# Substitutions in an antibody Fv against ferredoxin VI

The target is ferredoxin VI from Caulobacteraceae.

Target sequence: MPAVTFIQTDGTRQIVRIQAGASLMEAAVRAGVPGIEAKCRGGCACVTCHVYIEPHWRSELGAPSAMEESMLDFTAAVDARSRLSCQVRVTRACHGLIVQVPAEQRVLGL

Starting Fv, with heavy (HC) and light (LC) chains each numbered sequentially: VH: QVQLKQSGPGLVQPSQSLSITCTVSGFSLTLFNVHWVRQSPGKGLEWLGVIYAIGIAEYNTPFTSRLSINKDNSKSQVFFKMNSLQSNDTAIYYCARNEFGSPRTLGYWGQGTLVTVSA VL: DILLTQSPVILSVSPGERVSFSCRASQSIGTNLHWYQQRTNGSPRLLIKYATESVSGIPSRFSGSGSGTDFTLSINSVESEDIADYYCQQRGNGLMTFGAGTKLELK

The two are predicted to dock like this:
Amino acid sequence: MPAVTFIQTDGTRQIVRIQAGASLMEAAVRAGVPGIEAKCRGGCACVTCHVYIEPHWRSELGAPSAMEESMLDFTAAVDARSRLSCQVRVTRACHGLIVQVPAEQRVLGL
Amino acid sequence: QVQLKQSGPGLVQPSQSLSITCTVSGFSLTLFNVHWVRQSPGKGLEWLGVIYAIGIAEYNTPFTSRLSINKDNSKSQVFFKMNSLQSNDTAIYYCARNEFGSPRTLGYWGQGTLVTVSA
Amino acid sequence: DILLTQSPVILSVSPGERVSFSCRASQSIGTNLHWYQQRTNGSPRLLIKYATESVSGIPSRFSGSGSGTDFTLSINSVESEDIADYYCQQRGNGLMTFGAGTKLELK
């Protein structure tokens, strides 16, 4: 099973082994990774699953879809590394993936 | 090819409303956000707001009370409406879409709509 | 709001010279800084994204550097077609803002 490392803003690291084919968000939530939530159940509507992944991983993870890109514009603290973890599927080739967790997530208000 | 085409220039009387239609092609409004930016001699480039793919609009703080952005996905049209125009609202108004893979950039721009508010 | 301050207001150079444009942010924005060119009577054109990243279709003589609060756009050998206004832009922490621009002209 591919191993993925989640890194918090304080440098805390958590190694999570993920079933190939699972979404990165589902695995992070099951493992209790702080700062990643599934409030929209992967629907790209609430953007609580924002993470940073180095762009060179796009050959393994695929590029963001048009919908993911549009919802990333709605998220807090977006940069060139930004992804929505609910839209990232893990394959065996993703072993050693480093995922940085942002300090905050934008939450859709009432 | 991605294109944004804006309705033509306008002469607006003081305190009246401005309406601009941005018609898009080469992409779907259900998948991409559309931003509005104006350019004036006194203030340069000013971001006015955005309509998100999901239909939520967000406005720059000074314009919240008088700006409305809406869209019709099936017609590929974004509607910009601003009320209570004054002479300092004279500007070129643009609609724009993000660069592919770069959500906070503006890679595709309309041709601009010159709006003159008469004195 | 994050203020972007561009300097100088005007750059006058000869063809073939190297030129640099400065943009300073009022607070750290990481690499969330983008550069645009606008020729007379034209719409803005994205040149550099995320401080340093190239944009498809942009000549390689354009490059960007910097992070945090200090950012630079460079043209390593100015051509006559580069006569334009240059703007920086950010949207790192909410509202989108632009610098006031730097005009590039030939001597």

All structures and outcomes here are computed predictions, and none is an experimental measurement.

## LC Asn32Trp

LC Asn32Trp is predicted to impair binding. In the starting design, this CDR-L1 asparagine hydrogen-bonds to the backbone of target Val78 and rests against Asp79. The mutant cannot be placed reliably, so its contacts are unknown, though an indole may be too bulky beside this target loop. The starting design remains the parent.

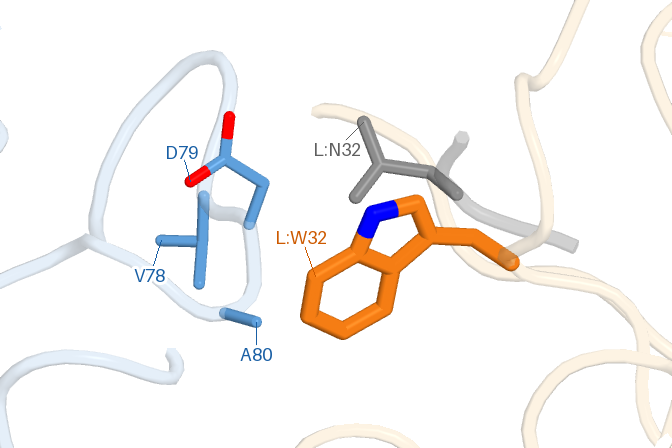
LC Asn32Trp, with the old side chain in gray, the new one in orange, and target Val78, Asp79 and Ala80 in blue. The close-ups each come from a single predicted structure, whose polar contacts are dashed; a bond that most other predictions lack is treated as absent in the text.

## HC Asn33Asp

Modelled binding deteriorates after HC Asn33Asp. The CDR-H1 asparagine lies against target Ser70 and hydrogen-bonds to its backbone and to Asp73. The mutant has no dependable bound structure. Aspartate removes a hydrogen-bond donor and brings negative charge near target Asp73, either of which could explain the loss. Asparagine stays.

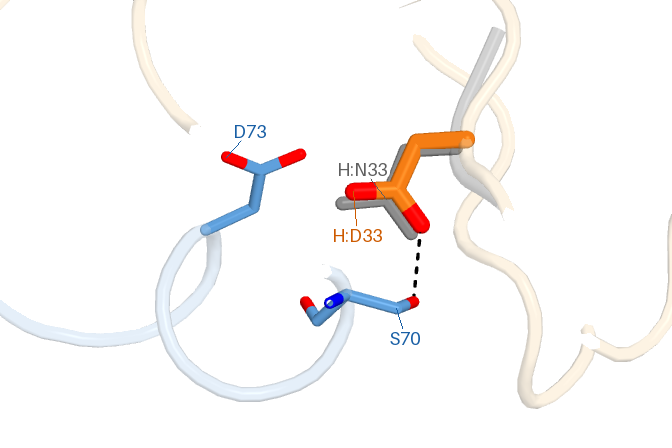
HC Asn33Asp beside target Ser70 and Asp73.

## HC Phe100Arg

The predicted affinity of HC Phe100Arg rises above the parent's. Phenylalanine at this CDR-H3 position simply leans on target Glu69. Arginine keeps that contact and adds a salt bridge to it, while touching target Ala66 and hydrogen-bonding to the Pro64 backbone. These gains appear to outweigh two lost contacts, HC Leu31 with target Ala66 and HC Pro103 with target Asp73. This mutant becomes the parent.

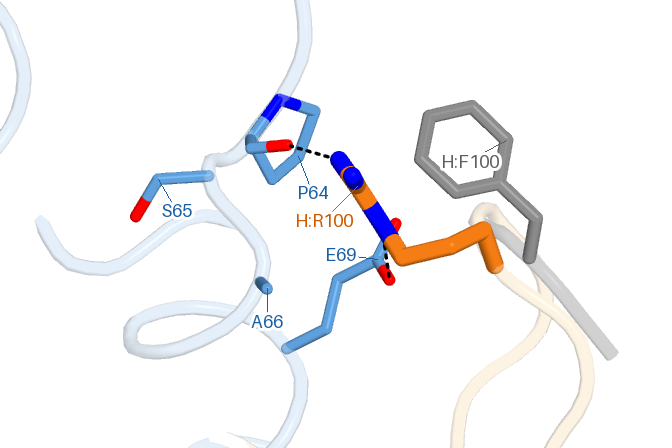
HC Phe100Arg with target Pro64, Ser65, Ala66 and Glu69.

## LC Asn32Thr

With LC Asn32Thr, computed binding strength holds about steady. The hydrogen bond to the target Val78 backbone gives way to packing against Asp79. Taken with the tryptophan result, this suggests that modest size matters more here than that particular bond. The parent keeps asparagine.

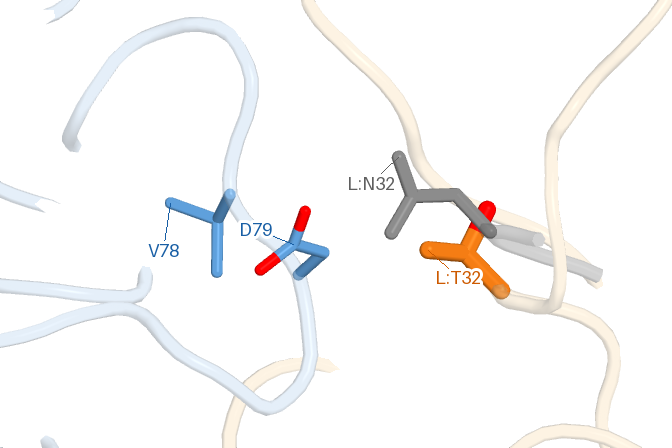
LC Asn32Thr next to target Val78 and Asp79.

## HC Leu31Arg

In predicted binding, HC Leu31Arg is a step backward. This CDR-H1 position hydrogen-bonds to target Ser70 through its own backbone with either side chain, and HC Arg100 gains a contact with target Ser65. The contacts do not explain the decline. Leucine is retained.

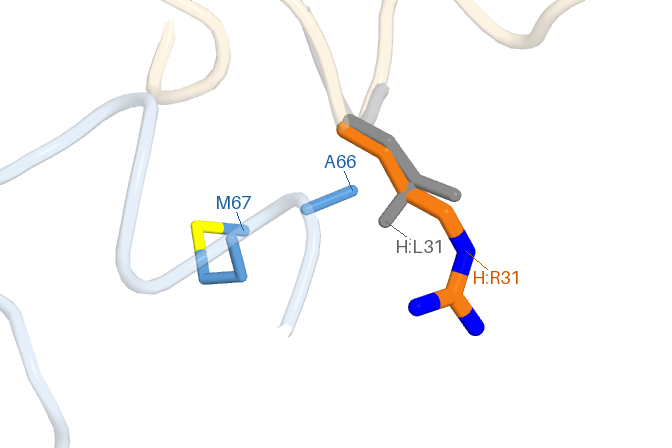
HC Leu31Arg near target Ala66 and Met67.

## LC Arg91Lys

Expected affinity for LC Arg91Lys is essentially unaltered. The CDR-L3 arginine meets target Asp73 through packing, a salt bridge and a hydrogen bond to its backbone, but also sits close to the positive target Arg106. Lysine makes no consistent contact. Elsewhere, LC Asn32 loses its bond to target Val78, and HC Arg100 picks up target Ser65. Relief of repulsion may offset the losses. The parent is unchanged.

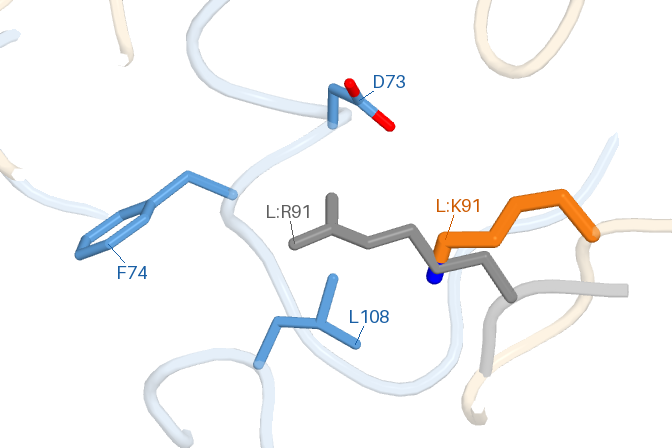
LC Arg91Lys with target Asp73, Phe74 and Leu108.

## HC Arg100Lys

HC Arg100Lys is predicted to impair binding severely. Arginine engages target Pro64, Ala66 and Glu69, whereas the lysine mutant yields no trustworthy complex. Positive charge alone seems insufficient: the broad guanidinium group may be needed to reach a backbone carbonyl and a carboxylate together. Arginine stays.

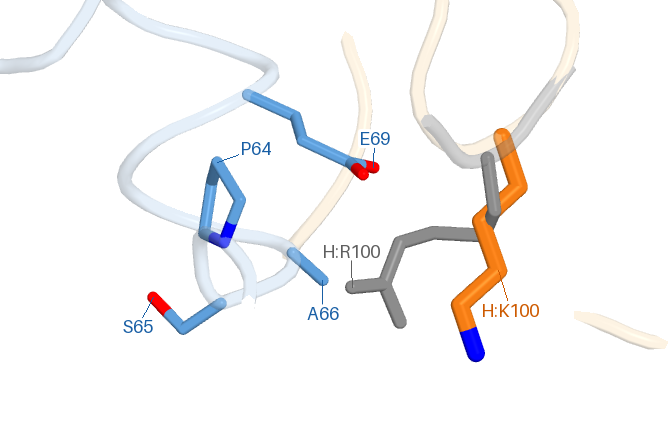
HC Arg100Lys alongside target Pro64, Ser65, Ala66 and Glu69.

## HC Arg100Gly

Computed binding deteriorates after HC Arg100Gly. Glycine only grazes target Glu69, giving up the salt bridge, the Ala66 packing and the bond to the Pro64 backbone, which plausibly accounts for the loss. Why lysine fares worse than having no side chain is unclear from the contacts. The substitution is dropped.

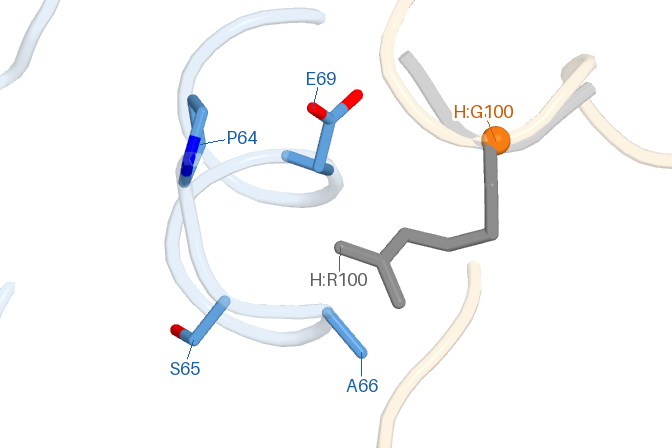
HC Arg100Gly with target Pro64, Ser65, Ala66 and Glu69.

## HC Asn98Arg

The modelled affinity of HC Asn98Arg climbs above the parent's. Asparagine at this CDR-H3 position scarcely reaches target Glu69. Arginine lies along the target helix at Glu69 and Ser70, forms a salt bridge with Glu69, and hydrogen-bonds to Ser70 and the Ala66 backbone. HC Pro103 also gains contact with target Glu69. The long, positive side chain likely satisfies acceptors that asparagine is too short to use. This mutant is the new parent.

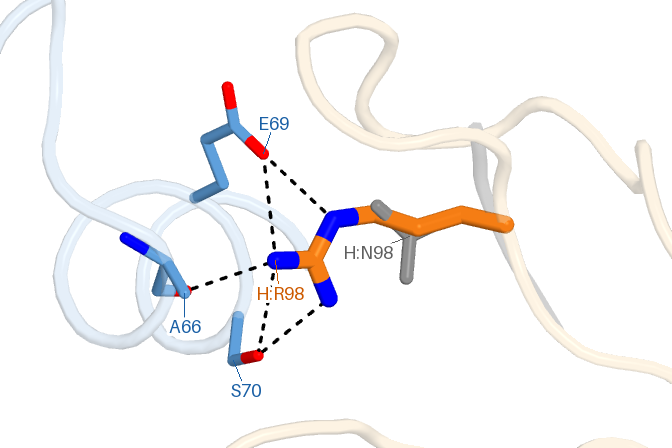
HC Asn98Arg beside target Ala66, Glu69 and Ser70.

## HC Tyr52His

With HC Tyr52His, predicted binding strength persists at about the same level. The CDR-H2 tyrosine touches target Asp73 and Phe74, while histidine keeps only Phe74. A smaller ring against that aromatic side chain appears sufficient. Tyrosine remains in the parent.

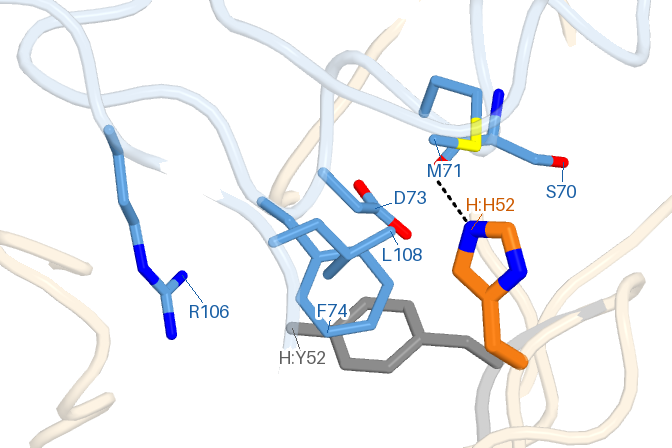
HC Tyr52His among target Ser70, Met71, Asp73, Phe74, Arg106 and Leu108.

## HC Ala53Ser

In computed binding, HC Ala53Ser is neither a gain nor a loss. This CDR-H2 alanine just brushes target Ser70, and serine is similarly peripheral to Ser70 and Met71. The added hydroxyl finds no hydrogen-bond partner on the target, and HC Arg98 loses its packing against target Ser70 without evident cost. Alanine is kept.

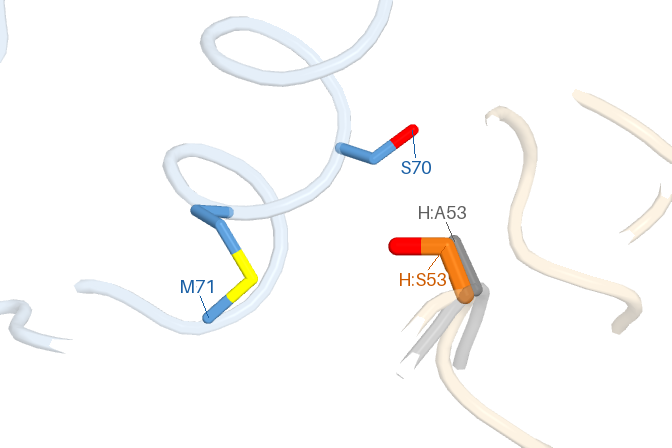
HC Ala53Ser near target Ser70 and Met71.

## HC Phe32Leu

Expected affinity for HC Phe32Leu is compromised. The CDR-H1 phenylalanine rests on target Ala66, whereas leucine makes only a glancing contact with Ser70. HC Arg100 also loses its bond to target Pro64 and its packing against Ala66 and Glu69. The ring may therefore both cover the helix and brace that arginine. Phenylalanine stays.

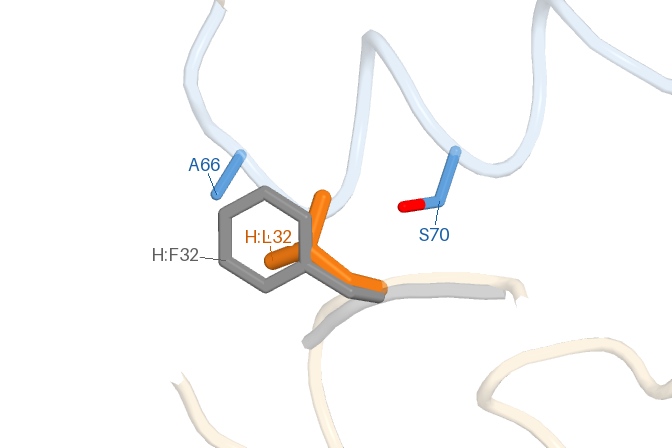
HC Phe32Leu with target Ala66 and Ser70.

## HC Pro103Ile

HC Pro103Ile is predicted to improve binding. In the parent, this CDR-H3 proline contacts target Glu69. Isoleucine instead sits against target Leu72, Asp73 and Val78, as proline does in the starting design. Neighbouring HC Arg104 trades a bond to the target Leu72 backbone for a salt bridge with Asp73. A branched hydrocarbon probably suits the leucine and valine surface, though a freer loop backbone could also contribute. The substitution is carried forward.

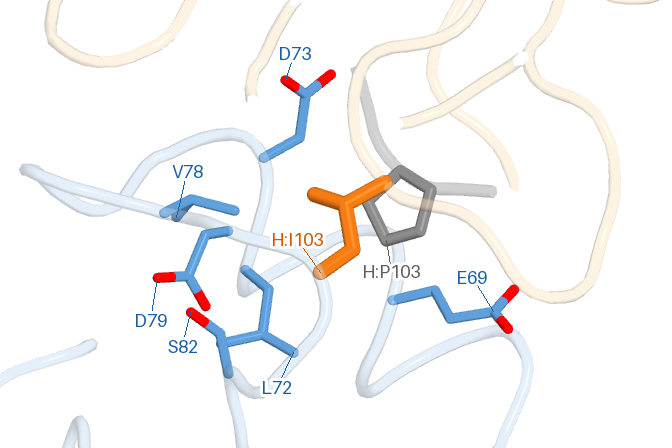
HC Pro103Ile among target Glu69, Leu72, Asp73, Val78, Asp79 and Ser82.

## HC Arg104Thr

With HC Arg104Thr, modelled binding strength grows. The CDR-H3 arginine forms a salt bridge with target Asp73, hydrogen-bonds to the Asp73 and Thr75 backbones, and presses against Asp73 and Val78. Threonine hardly reaches Asp73 or Val78, so the contacts do not explain the gain. One possibility is that confining another arginine in an already positive loop costs more than it returns. This mutant becomes the parent.

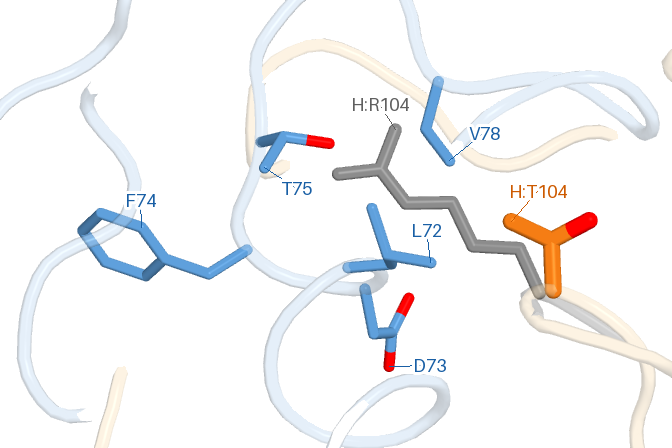
HC Arg104Thr with target Leu72, Asp73, Phe74, Thr75 and Val78.

## HC Arg98Val

The predicted affinity of HC Arg98Val sinks below the parent's. Valine gives up arginine's network with target Ala66, Glu69 and Ser70 and only skims Asp73. HC Leu31 and HC Ala53 lose contact with target Met67, and HC Ile103 with target Asp73, although LC Arg91 gains packing there. As with asparagine, a short, neutral side chain seems unable to engage the helix. The parent stands.

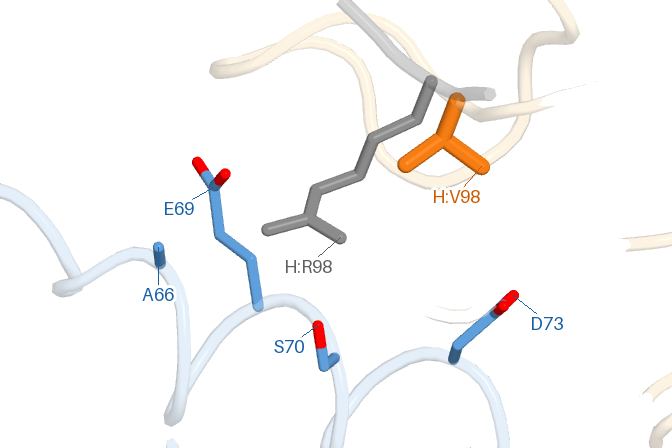
HC Arg98Val beside target Ala66, Glu69, Ser70 and Asp73.

## HC Asn98Arg + Phe100Arg + Pro103Ile + Arg104Thr

The best design carries these four CDR-H3 substitutions and an unchanged LC. It is predicted to bind far better than the starting Fv, and its interface is modelled with confidence.

Final sequence: VH: QVQLKQSGPGLVQPSQSLSITCTVSGFSLTLFNVHWVRQSPGKGLEWLGVIYAIGIAEYNTPFTSRLSINKDNSKSQVFFKMNSLQSNDTAIYYCARRERGSITTLGYWGQGTLVTVSA VL: DILLTQSPVILSVSPGERVSFSCRASQSIGTNLHWYQQRTNGSPRLLIKYATESVSGIPSRFSGSGSGTDFTLSINSVESEDIADYYCQQRGNGLMTFGAGTKLELK

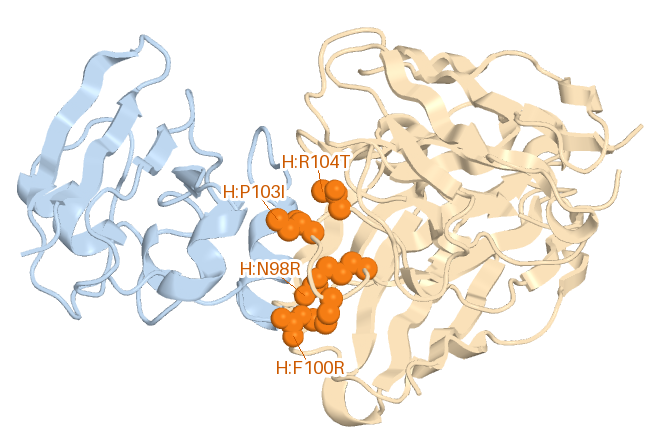
The final complex, with the target in pale blue, the binder in pale orange, and side chains that differ from the start as orange spheres.

## What this target wants from a binder

The predictions favor arginines at HC 98 and HC 100, both pairing with target Glu69 while donating hydrogen bonds to nearby backbone carbonyls. They also favor phenylalanine at HC 32 over target Ala66, a neutral donor such as asparagine at HC 33 facing target Ser70 and Asp73, and isoleucine at HC 103 against target Leu72 and Val78. At HC 104, threonine is preferred to arginine despite its sparser contacts.

The final model also pairs HC His35 with target Asp73, HC Ile54 with target Met71 and Leu108, and HC Glu58 with target Arg106, though no mutant tests these. LC Asn32Thr, LC Arg91Lys, HC Tyr52His and HC Ala53Ser are each tolerated without benefit.

The predictions argue against an acid at HC 33, tryptophan at LC 32, leucine at HC 32, short side chains at HC 98, and glycine or especially lysine at HC 100. Arginine at HC 31 is also disfavored, so positive charge appears to help only where its position and shape fit the target.